Substitutions in an antibody Fv modelled against ribosomal protein uL24

The target was large ribosomal subunit protein uL24 from a candidate-phylum bacterium, possibly a single domain of it: MRSNKIKTKKLKFHIKKNDLVEVITGEEKERRGRVLEIISEKTMAIVEGINLVKKHQRARSQTKPSGIVTVPAPIHVSNLVLICPKCGKKAKVRMERIENKRVRICRKCGESIE

The starting binder was an Fv with heavy (HC) and light (LC) chains: VH: QVQLVQSGPEVKKPGASVKVSCKASGYTFKKYFISWVRQAPGQGLEWLGWIYPRNGVTNYAQKFQGRVTMTTDTSTSTASMELRSLRSDDTAVYYCARESNLGADGSSSSFGFGFAPWGQGTLVTVSS VL: DIQMTQSPVSLSASVGDRVTITCRASQSGIWKYNWYQQKPGRAPKLLIYYAGKSQTGGPSRFSGRGSETEFSLTISSLQPEDFATYYCQQSSWQLWTFGQGTKLEIK

Computed backbone of the complex, before any changes:
């Protein structure tokens, strides 16, 4: 069975680059980090300090030693919750149209979120 | 009470290595990143790298890549930093510091929220 | 790597003055920044975190502001105990960077 179910067609999510998010499931539950990248077609995000994996760098010149390179692996956005930058709480958002563009509004404090 | 206690001062010759240890208490050791920061006499703060005790993952500042190794021992709640091929300009006070738990709620560990607490510092002197 | 540039490098001010220290980052779009106070012979102390939040129980006269690439620490009414060196800090791609420091002398 393919992964072309309703979930894979959901392109509406409110987490953006530079948002502070918290992991809600798994080993890193309750850790927070800033979103570094959104991978929209896969509904995934790369989050600073989250889902870090060691990657042994391949051979380099003799003058520059090989080392462990740390990279954040993608995490599905369903495992993340937004932390409102205004009130600091875990919050869902609603979308409003304000004059020129859609704006995220924190459901907890009512403030706009860029 | 959260505390980081570092090993005592070291005097080394150029070309040697030094290992500074940092014993943590009062919190769940493997939950928080530990960073190492140094300060040469009269100079500013310089970050060397961090280690995540949960799985041993490290990230080093480019300047120290190849000369520094950070490790942890979760059974003793101890972080260690080894700096090799010492030079006179490695003379500094070396600090361990834990990532703060002052996330937006004040209850979660968070990358990017600074360092608290800090160890008391370890003076490493490199002289001929 | 991110570069952090603080200004001024040093400054002198009188008790009661309002002072502002600025830090400029080479990378934009980050609202989280931290400020530390360090007195001679002591480890740094975290004052301001997460886009200007004060550490719980810290003096209210310290405030942080900024967005994008420019961040400031303001002391609204300078006290004698504020003589210290101040450092800004931020992270990007799992790397931490400190500013070069600002020495605050009280006259």
């Amino acid at each position: 069975m393919r992964s072309n179910k309703i979930k894979t067609k959901k392109l509406k999510f409110h987490i953006k680059k530079n948002d502070l998010v918290e992991v809600i499931t798994g080993e890193e539950k309750e850790r927070r980090g800033r979103v570094l990248e959104i991978i929209s077609e896969k509904t995934m995000a790369i989050v600073e300090g989250i889902n870090l994996v060691k990657k042994h760098q391949r051979a380099r010149s003799q003058t520059k030693p090989s080392g462990i390179v740390t990279v954040p692996a993608p995490i599905h956005v369903s495992n993340l919750v937004l932390i409102c930058p205004k009130c600091g709480k875990k919050a869902k958002v609603r979308m409003e149209r304000i004059e020129n563009k859609r704006v995220r509004i924190c459901r907890k404090c009512g403030e706009s979120i860029e | 009470q959260v505390q980081l206690v570092q090993s005592g001062p070291e005097v080394k010759k150029p070309g040697a290595s030094v290992k500074v240890s940092c014993k943590a208490s009062g919190y769940t050791f493997k939950k928080y990143f530990i960073s190492w920061v140094r300060q040469a006499p009269g100079q500013g703060l310089e970050w060397l790298g961090w280690i995540y005790p949960r799985n041993g993952v490290t990230n080093y500042a480019q300047k120290f890549q190849g000369r520094v190794t950070m490790t942890t021992d979760t059974s003793t709640s101890t972080a260690s930093m080894e700096l090799r091929s010492l030079r006179s300009d490695d003379t500094a006070v070396y600090y361990c510091a834990r990532e703060s738990n002052l996330g937006a709620d004040g209850s979660s560990s968070s990358f990017g929220f600074g360092f608290a607490p800090w160890g008391q510092g370890t003076l490493v002197t490199v002289s001929s | 790597d991110i570069q952090m540039t603080q200004s001024p490098v040093s400054l002198s001010a009188s008790v009661g003055d309002r002072v502002t220290i600025t830090c400029r980052a080479s990378q934009s779009g980050i609202w989280k920044y931290n400020w530390y106070q360090q007195k001679p012979g002591r480890a740094p102390k975290l004052l301001i975190y997460y886009a200007g939040k004060s550490q719980t129980g810290g003096p209210s006269r310290f405030s942080g502001r900024g967005s994008e690439t420019e961040f400031s620490l303001t002391i609204s009414s300078l006290q004698p105990e504020d003589f210290a060196t101040y450092y800004c800090q931020q992270s990007s791609w799992q790397l931490w960077t400190f500013g070069q420091g600002t020495k605050l002398e009280i006259k």

Numbering ran sequentially along each chain, without an antibody scheme, and residues with no HC or LC prefix belong to the target. The site lay mainly on strands, which presented the basic R31 and R32 and the nonpolar L20, L52 and P72, with E48 and G49 in a loop. At the start, CDR-H1 and CDR-H3 met R31, CDR-H3 ran along R32, CDR-H2 covered L52 and T70, and the light chain reached L20, E48 and P72. Every structure and every effect on binding described here was computed, and none was measured. Each mutant was made from and compared with the best design so far, called the reference, initially the starting Fv.

1. HC W50->E replaced a CDR-H2 tryptophan that lay against L52 and T70. The substitution was predicted to be severely damaging and was dropped. The mutant could not be placed on the target with confidence. A glutamate probably offered too little nonpolar surface to cover the leucine, and its charge would be costly to bury there.

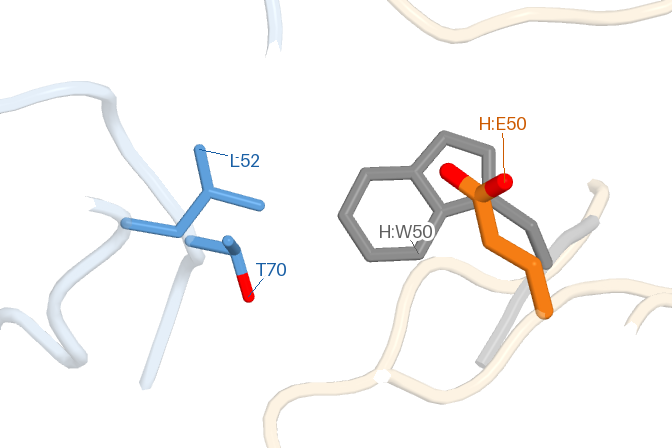
HC W50->E is shown with L52 and T70, with the old side chain gray, the new one orange and target residues blue. Dashes in these pictures mark polar contacts in a single prediction; the text follows the consensus of the predictions, so the two can differ.

2. HC G103->V/HC S109->T altered two CDR-H3 residues. The glycine had only grazed R32, while the serine hydrogen-bonded to R31 and paired its backbone with that of R32. Binding was predicted to diminish sharply, and neither substitution was kept. No reliable complex emerged. Both new side chains branch at the beta carbon and may have distorted the loop, but their effects could not be separated.

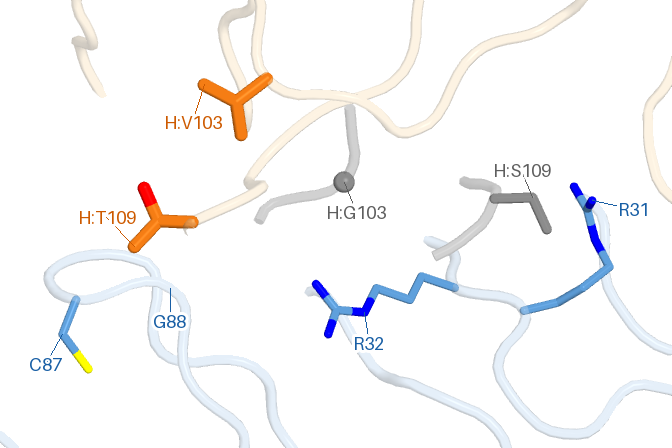
HC G103->V/HC S109->T is shown near R31 and R32, with the mutant laid onto the earlier pose.

3. HC A104->L/LC W93->M changed a CDR-H3 alanine that brushed R32 and a CDR-L3 tryptophan that rested on P72 and made a backbone hydrogen bond to E48. The pair was predicted to boost binding and became the reference. HC L104 packed against L20, whereas LC M93 held no lasting contact. HC S108 gained a hydrogen bond to R32, and HC V57 loosened from T70. The added nonpolar contact was a plausible cause, although neither substitution was tested alone.

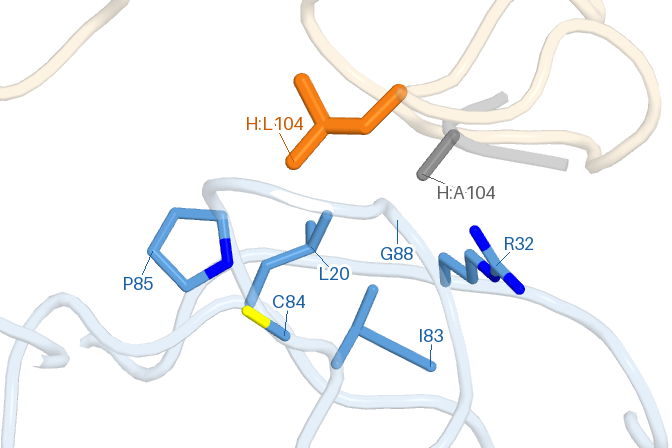
HC A104->L is shown with L20, R32, I83, P85 and G88.

4. HC F33->W/HC S108->Y enlarged a CDR-H1 residue lying on R31 and L52 and a CDR-H3 residue that both packed against and hydrogen-bonded to R32. This mutant was predicted to be highly damaging and was set aside. Its position on the target was uncertain. Either larger ring may have crowded the close fit around the arginines.

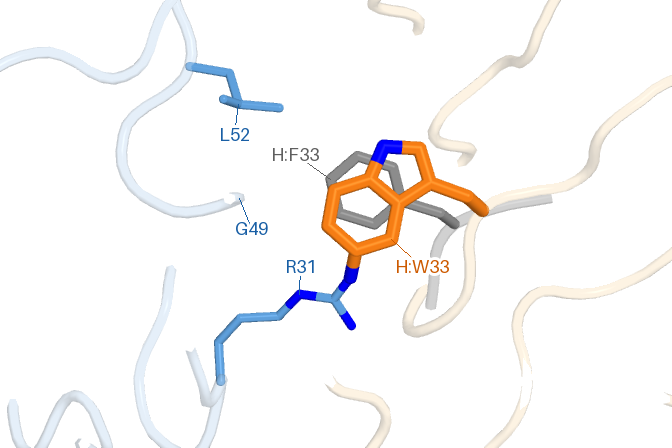
HC F33->W is shown with R31, G49 and L52.

5. HC D105->N/LC I30->V neutralized a CDR-H3 aspartate that formed a salt bridge with R32 and shortened a CDR-L1 isoleucine with no stable target contact. The substitutions were predicted to be tolerated, leaving the reference unchanged. HC N105 hydrogen-bonded to R32, LC V30 remained uninvolved, and LC W31 came to rest on N18. A neutral polar partner apparently served R32 about as well as a charged one.

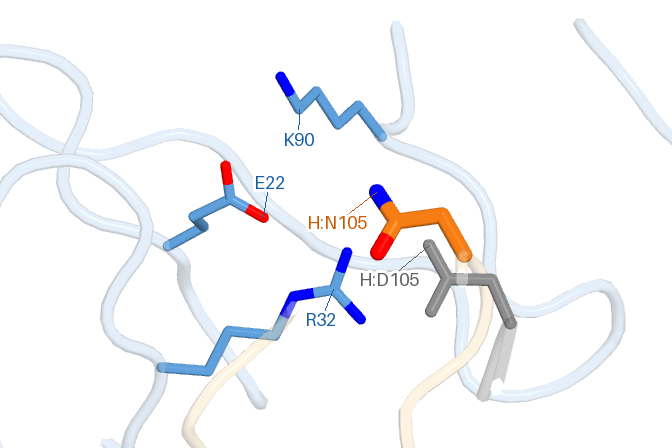
HC D105->N is shown with E22, R32 and K90, with the old binder laid onto the new pose.

6. HC K31->D/LC K53->I reversed the charge of a CDR-H1 lysine, which in the reference formed a salt bridge with E30 and a backbone hydrogen bond to R31, and replaced a CDR-L2 lysine that had no persistent contact. A large loss of binding was predicted, and the pair was discarded. No dependable pose was obtained. Repulsion between the aspartate and E30 was a likely cause, though the light-chain substitution may have contributed.

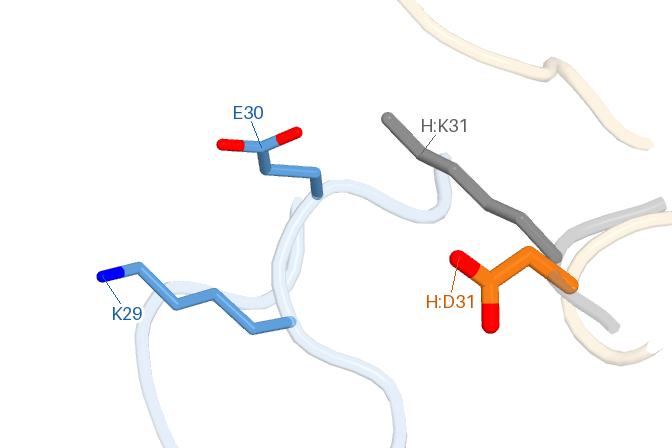
HC K31->D is shown with K29 and E30.

7. HC K31->M exchanged the same lysine, the partner of E30 and R31, for an uncharged side chain of similar length. It was predicted to diminish binding greatly and was not retained. The backbone bond to R31 survived, but the salt bridge disappeared. Elsewhere HC T58 lost a backbone hydrogen bond to K54, and LC K32 no longer lay near the like-charged R34. This single substitution suggested that length could not stand in for positive charge opposite E30.

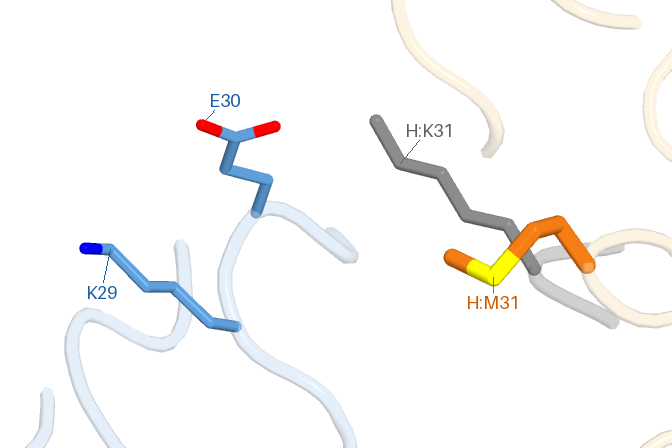
HC K31->M is shown with K29 and E30.

8. LC Q94->M replaced a CDR-L3 glutamine that sat against L52 and P72. The prediction was neutral, so the reference stood. The methionine packed on E48, G49 and L52, while HC V57 settled on T70 and LC K32 on R34. Backbone hydrogen bonds from HC T58 to K54 and from HC F111 to R32 were lost. The gains and losses seemed to cancel.

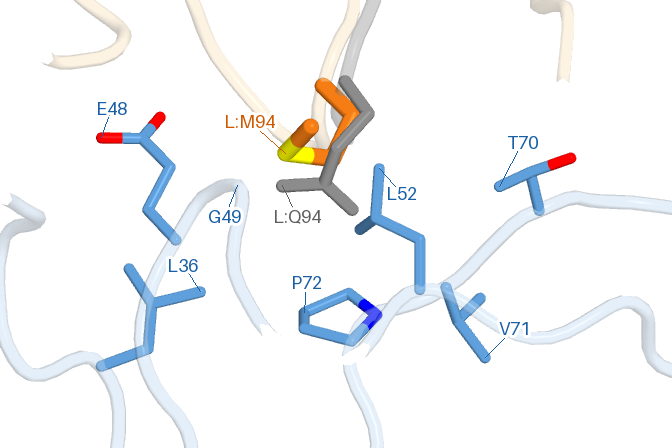
LC Q94->M is shown with E48, G49, L52 and P72.

9. HC K31->R put another basic residue in place of the lysine that engaged E30 and R31. It was predicted to be tolerated without advantage and was not adopted. The arginine preserved both the salt bridge and the backbone bond. Together with the aspartate and methionine mutants, this implied that the position needed a positive charge, which either basic residue could supply.

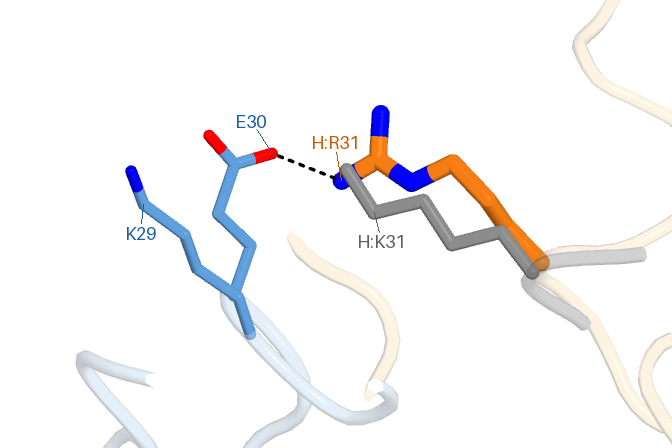
HC K31->R is shown with K29 and E30.

10. LC W31->K replaced a CDR-L1 tryptophan that had no consistent contact with the target in the reference. Predicted binding was essentially unchanged, and the tryptophan stayed. The lysine likewise found no partner. The position probably lay too far toward the rim for this change of size and charge to matter.

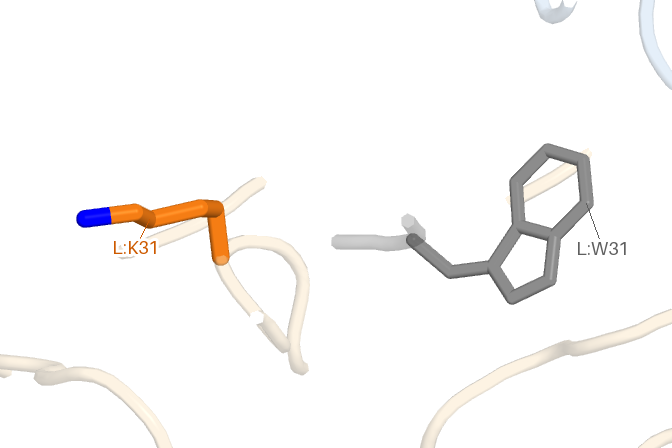
LC W31->K is shown with the old binder laid onto the new pose and no target residue near enough to draw.

11. LC W31->H gave the same unengaged position a smaller, more polar ring. This substitution was predicted to be tolerated, and the reference was kept. The histidine lay against N18 and R34, yet these contacts brought no evident benefit, in keeping with a permissive position at the edge of the site.

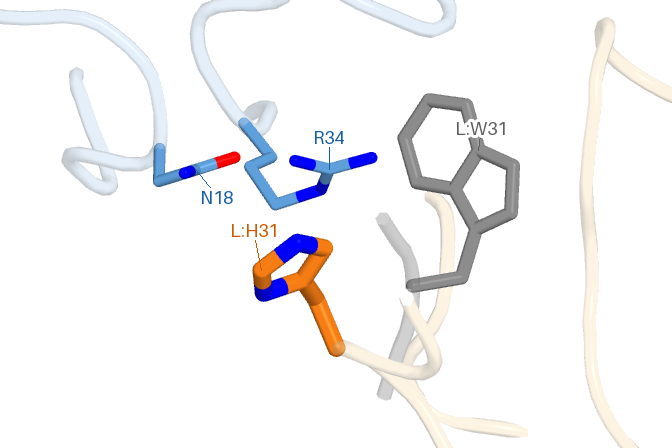
LC W31->H is shown with N18 and R34, with the old binder laid onto the new pose.

12. HC T58->Y/HC S109->E changed a CDR-H2 threonine whose backbone hydrogen-bonded to K54 and T70, and the serine whose backbone paired with R32. The mutant was predicted to diminish binding and was dropped. HC Y58 kept the bond to T70 but traded that to K54 for packing. HC E109 kept the R32 pairing without forming a salt bridge to either arginine. HC V57 packed on K54 and T70, and LC K32 parted from R34. An unpaired charge near E30 may have been costly, but the tyrosine could equally have been responsible.

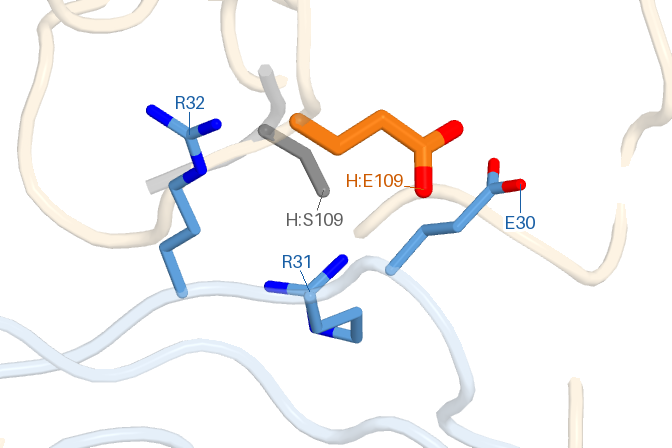
HC S109->E is shown with E30, R31 and R32.

13. HC E99->Q/LC Y50->A neutralized the CDR-H3 glutamate that formed a salt bridge with R31 and truncated a CDR-L2 tyrosine in slight contact with R34. The combination was predicted to be very damaging and was not carried forward. The complex could not be modelled with confidence. Depriving R31 of its counter-charge seemed the likelier cause, although the tyrosine might also have supported neighboring loops.

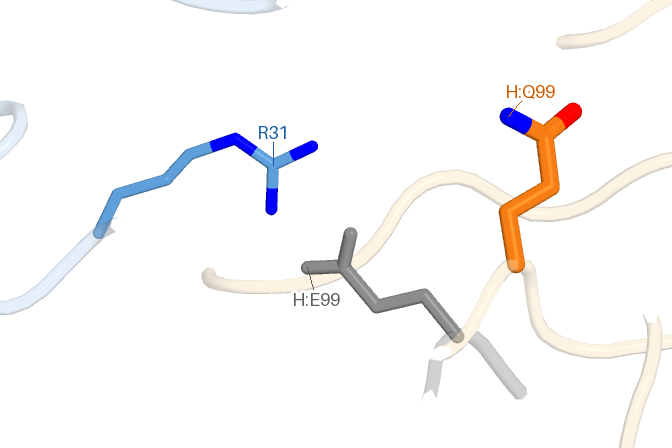
HC E99->Q is shown with R31.

14. HC Y32->F/HC F111->M altered a CDR-H1 tyrosine that just reached R31 and a CDR-H3 phenylalanine that covered E48 and G49 while its backbone paired with R32. The pair was predicted to be damaging, so the reference remained. HC F32 still skimmed R31, but the pose shifted and HC M111 packed on L20 instead. HC L104 left L20, HC D105 lost its salt bridge with R32, and HC S108 lost its hydrogen bond to that arginine. The ring of HC F111 may have held the loop in register, though this substitution was not isolated.

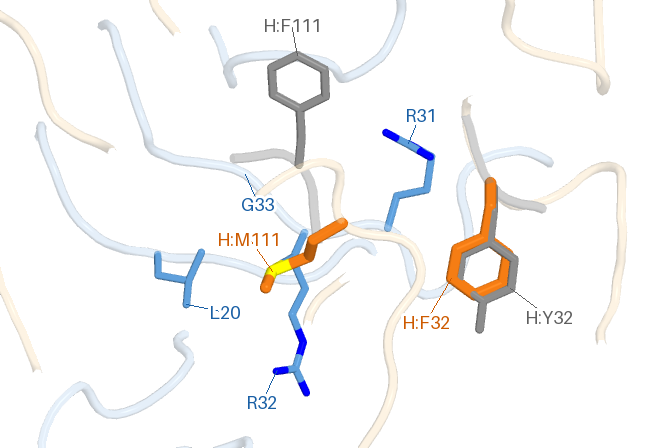
HC Y32->F/HC F111->M is shown with L20, R31 and R32, with the old binder laid onto the new pose.

15. HC S109->P placed a proline where the serine backbone paired with R32. It was predicted to be advantageous and entered the reference. The proline kept that hydrogen bond, necessarily through its carbonyl, and packed against R31, while HC S108 gave up its hydrogen bond to R32. The ring probably fixed the loop in a suitable shape and added nonpolar contact, whereas the threonine and glutamate of earlier mutants could not have locked the backbone in this way.

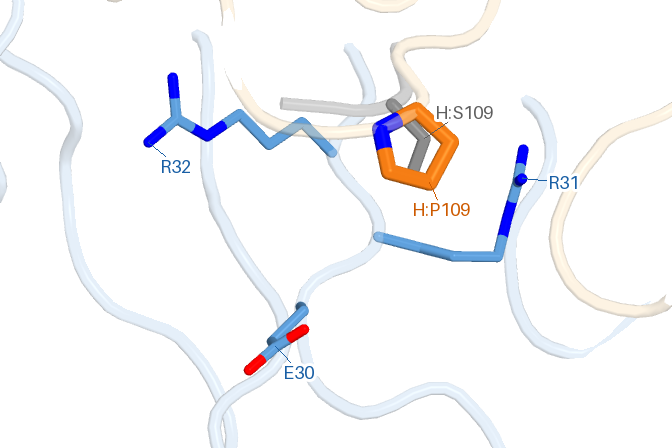
HC S109->P is shown with E30, R31 and R32.

16. HC V57->L/LC K32->Q lengthened a CDR-H2 valine that lightly touched K54 and T70, and neutralized a CDR-L1 lysine that formed a salt bridge with E48 but lay close to R34. Predicted binding was boosted, and both substitutions joined the reference. HC L57 packed on L52 and K54, LC Q32 only brushed R34, and HC S108 gained a hydrogen bond to the E30 backbone. Fuller packing, relief of repulsion, or both may have outweighed the lost salt bridge.

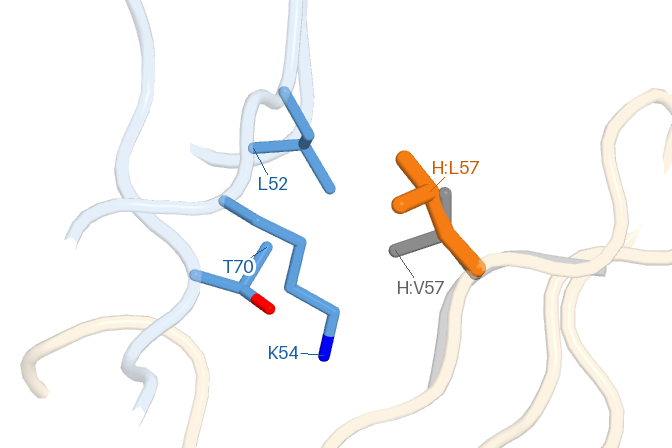
HC V57->L is shown with L52, K54 and T70.

17. HC Y52->R/HC G103->N replaced a CDR-H2 tyrosine in marginal contact with E28 and R31, and the CDR-H3 glycine, which now had no steady contact. The mutant was predicted to diminish binding severely and was discarded. HC R52 formed a salt bridge with E28 and HC N103 found no partner, but the pose shifted. HC F113 met R32, LC W31 met L20, and the LC M93 backbone bonded to E48, while HC D105 lost R32 and HC S108 lost both R32 and E30. An arginine near R31, or the loss of glycine's flexibility, may have displaced CDR-H3.

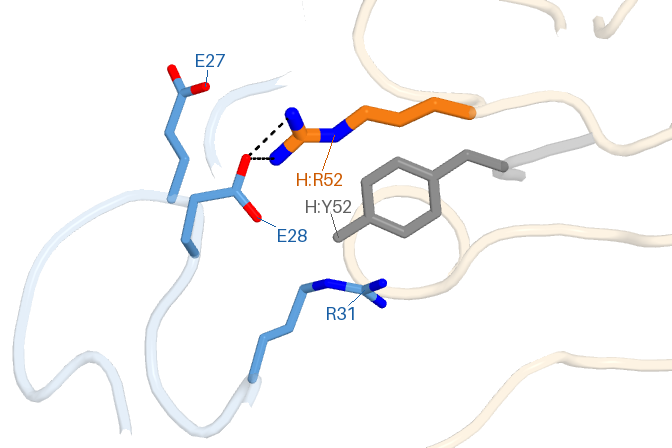
HC Y52->R is shown with E27, E28 and R31.

The best design overall came from mutant 16 and carried HC V57->L/HC A104->L/HC S109->P/LC K32->Q/LC W93->M. It was predicted to bind far better than the starting Fv, with a confidently modelled interface in which HC L104 now lay against G88.

Its sequence was: VH: QVQLVQSGPEVKKPGASVKVSCKASGYTFKKYFISWVRQAPGQGLEWLGWIYPRNGLTNYAQKFQGRVTMTTDTSTSTASMELRSLRSDDTAVYYCARESNLGLDGSSPSFGFGFAPWGQGTLVTVSS VL: DIQMTQSPVSLSASVGDRVTITCRASQSGIWQYNWYQQKPGRAPKLLIYYAGKSQTGGPSRFSGRGSETEFSLTISSLQPEDFATYYCQQSSMQLWTFGQGTKLEIK

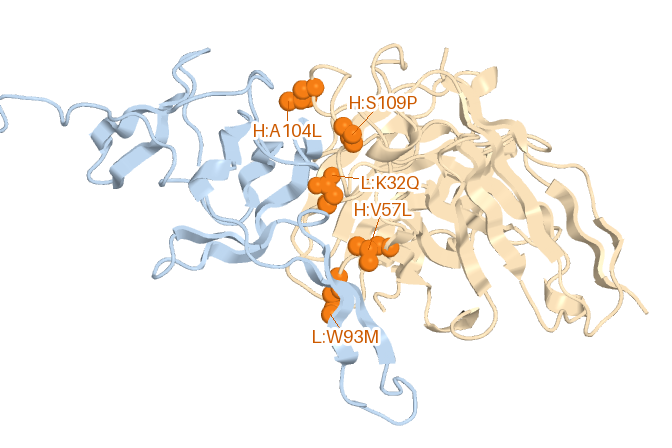
The whole final complex is shown with the target pale blue, the binder pale orange and side chains that differ from the start as orange spheres.

The predictions favored a binder organized around E30, R31 and R32. E30 called for lysine or arginine at HC 31. R31 appeared best served by glutamate at HC 99, with phenylalanine at HC 33 and proline at HC 109 packed against it. R32 paired with the CDR-H3 backbone and accepted aspartate or asparagine at HC 105. Around L52, the predictions favored tryptophan at HC 50. They also favored leucines at HC 57 and HC 104, phenylalanine at HC 111 and a neutral residue at LC 32, although these were changed only in pairs. LC 31 and LC 94 tolerated the alternatives tried.

The clearest changes to avoid were an acid at HC 50 and loss of the positive charge at HC 31. Paired mutants also cautioned against neutralizing HC E99, enlarging HC F33 or HC S108, and replacing HC G103. A new salt bridge at the rim was not predicted to compensate when CDR-H3 lost its contacts with R32.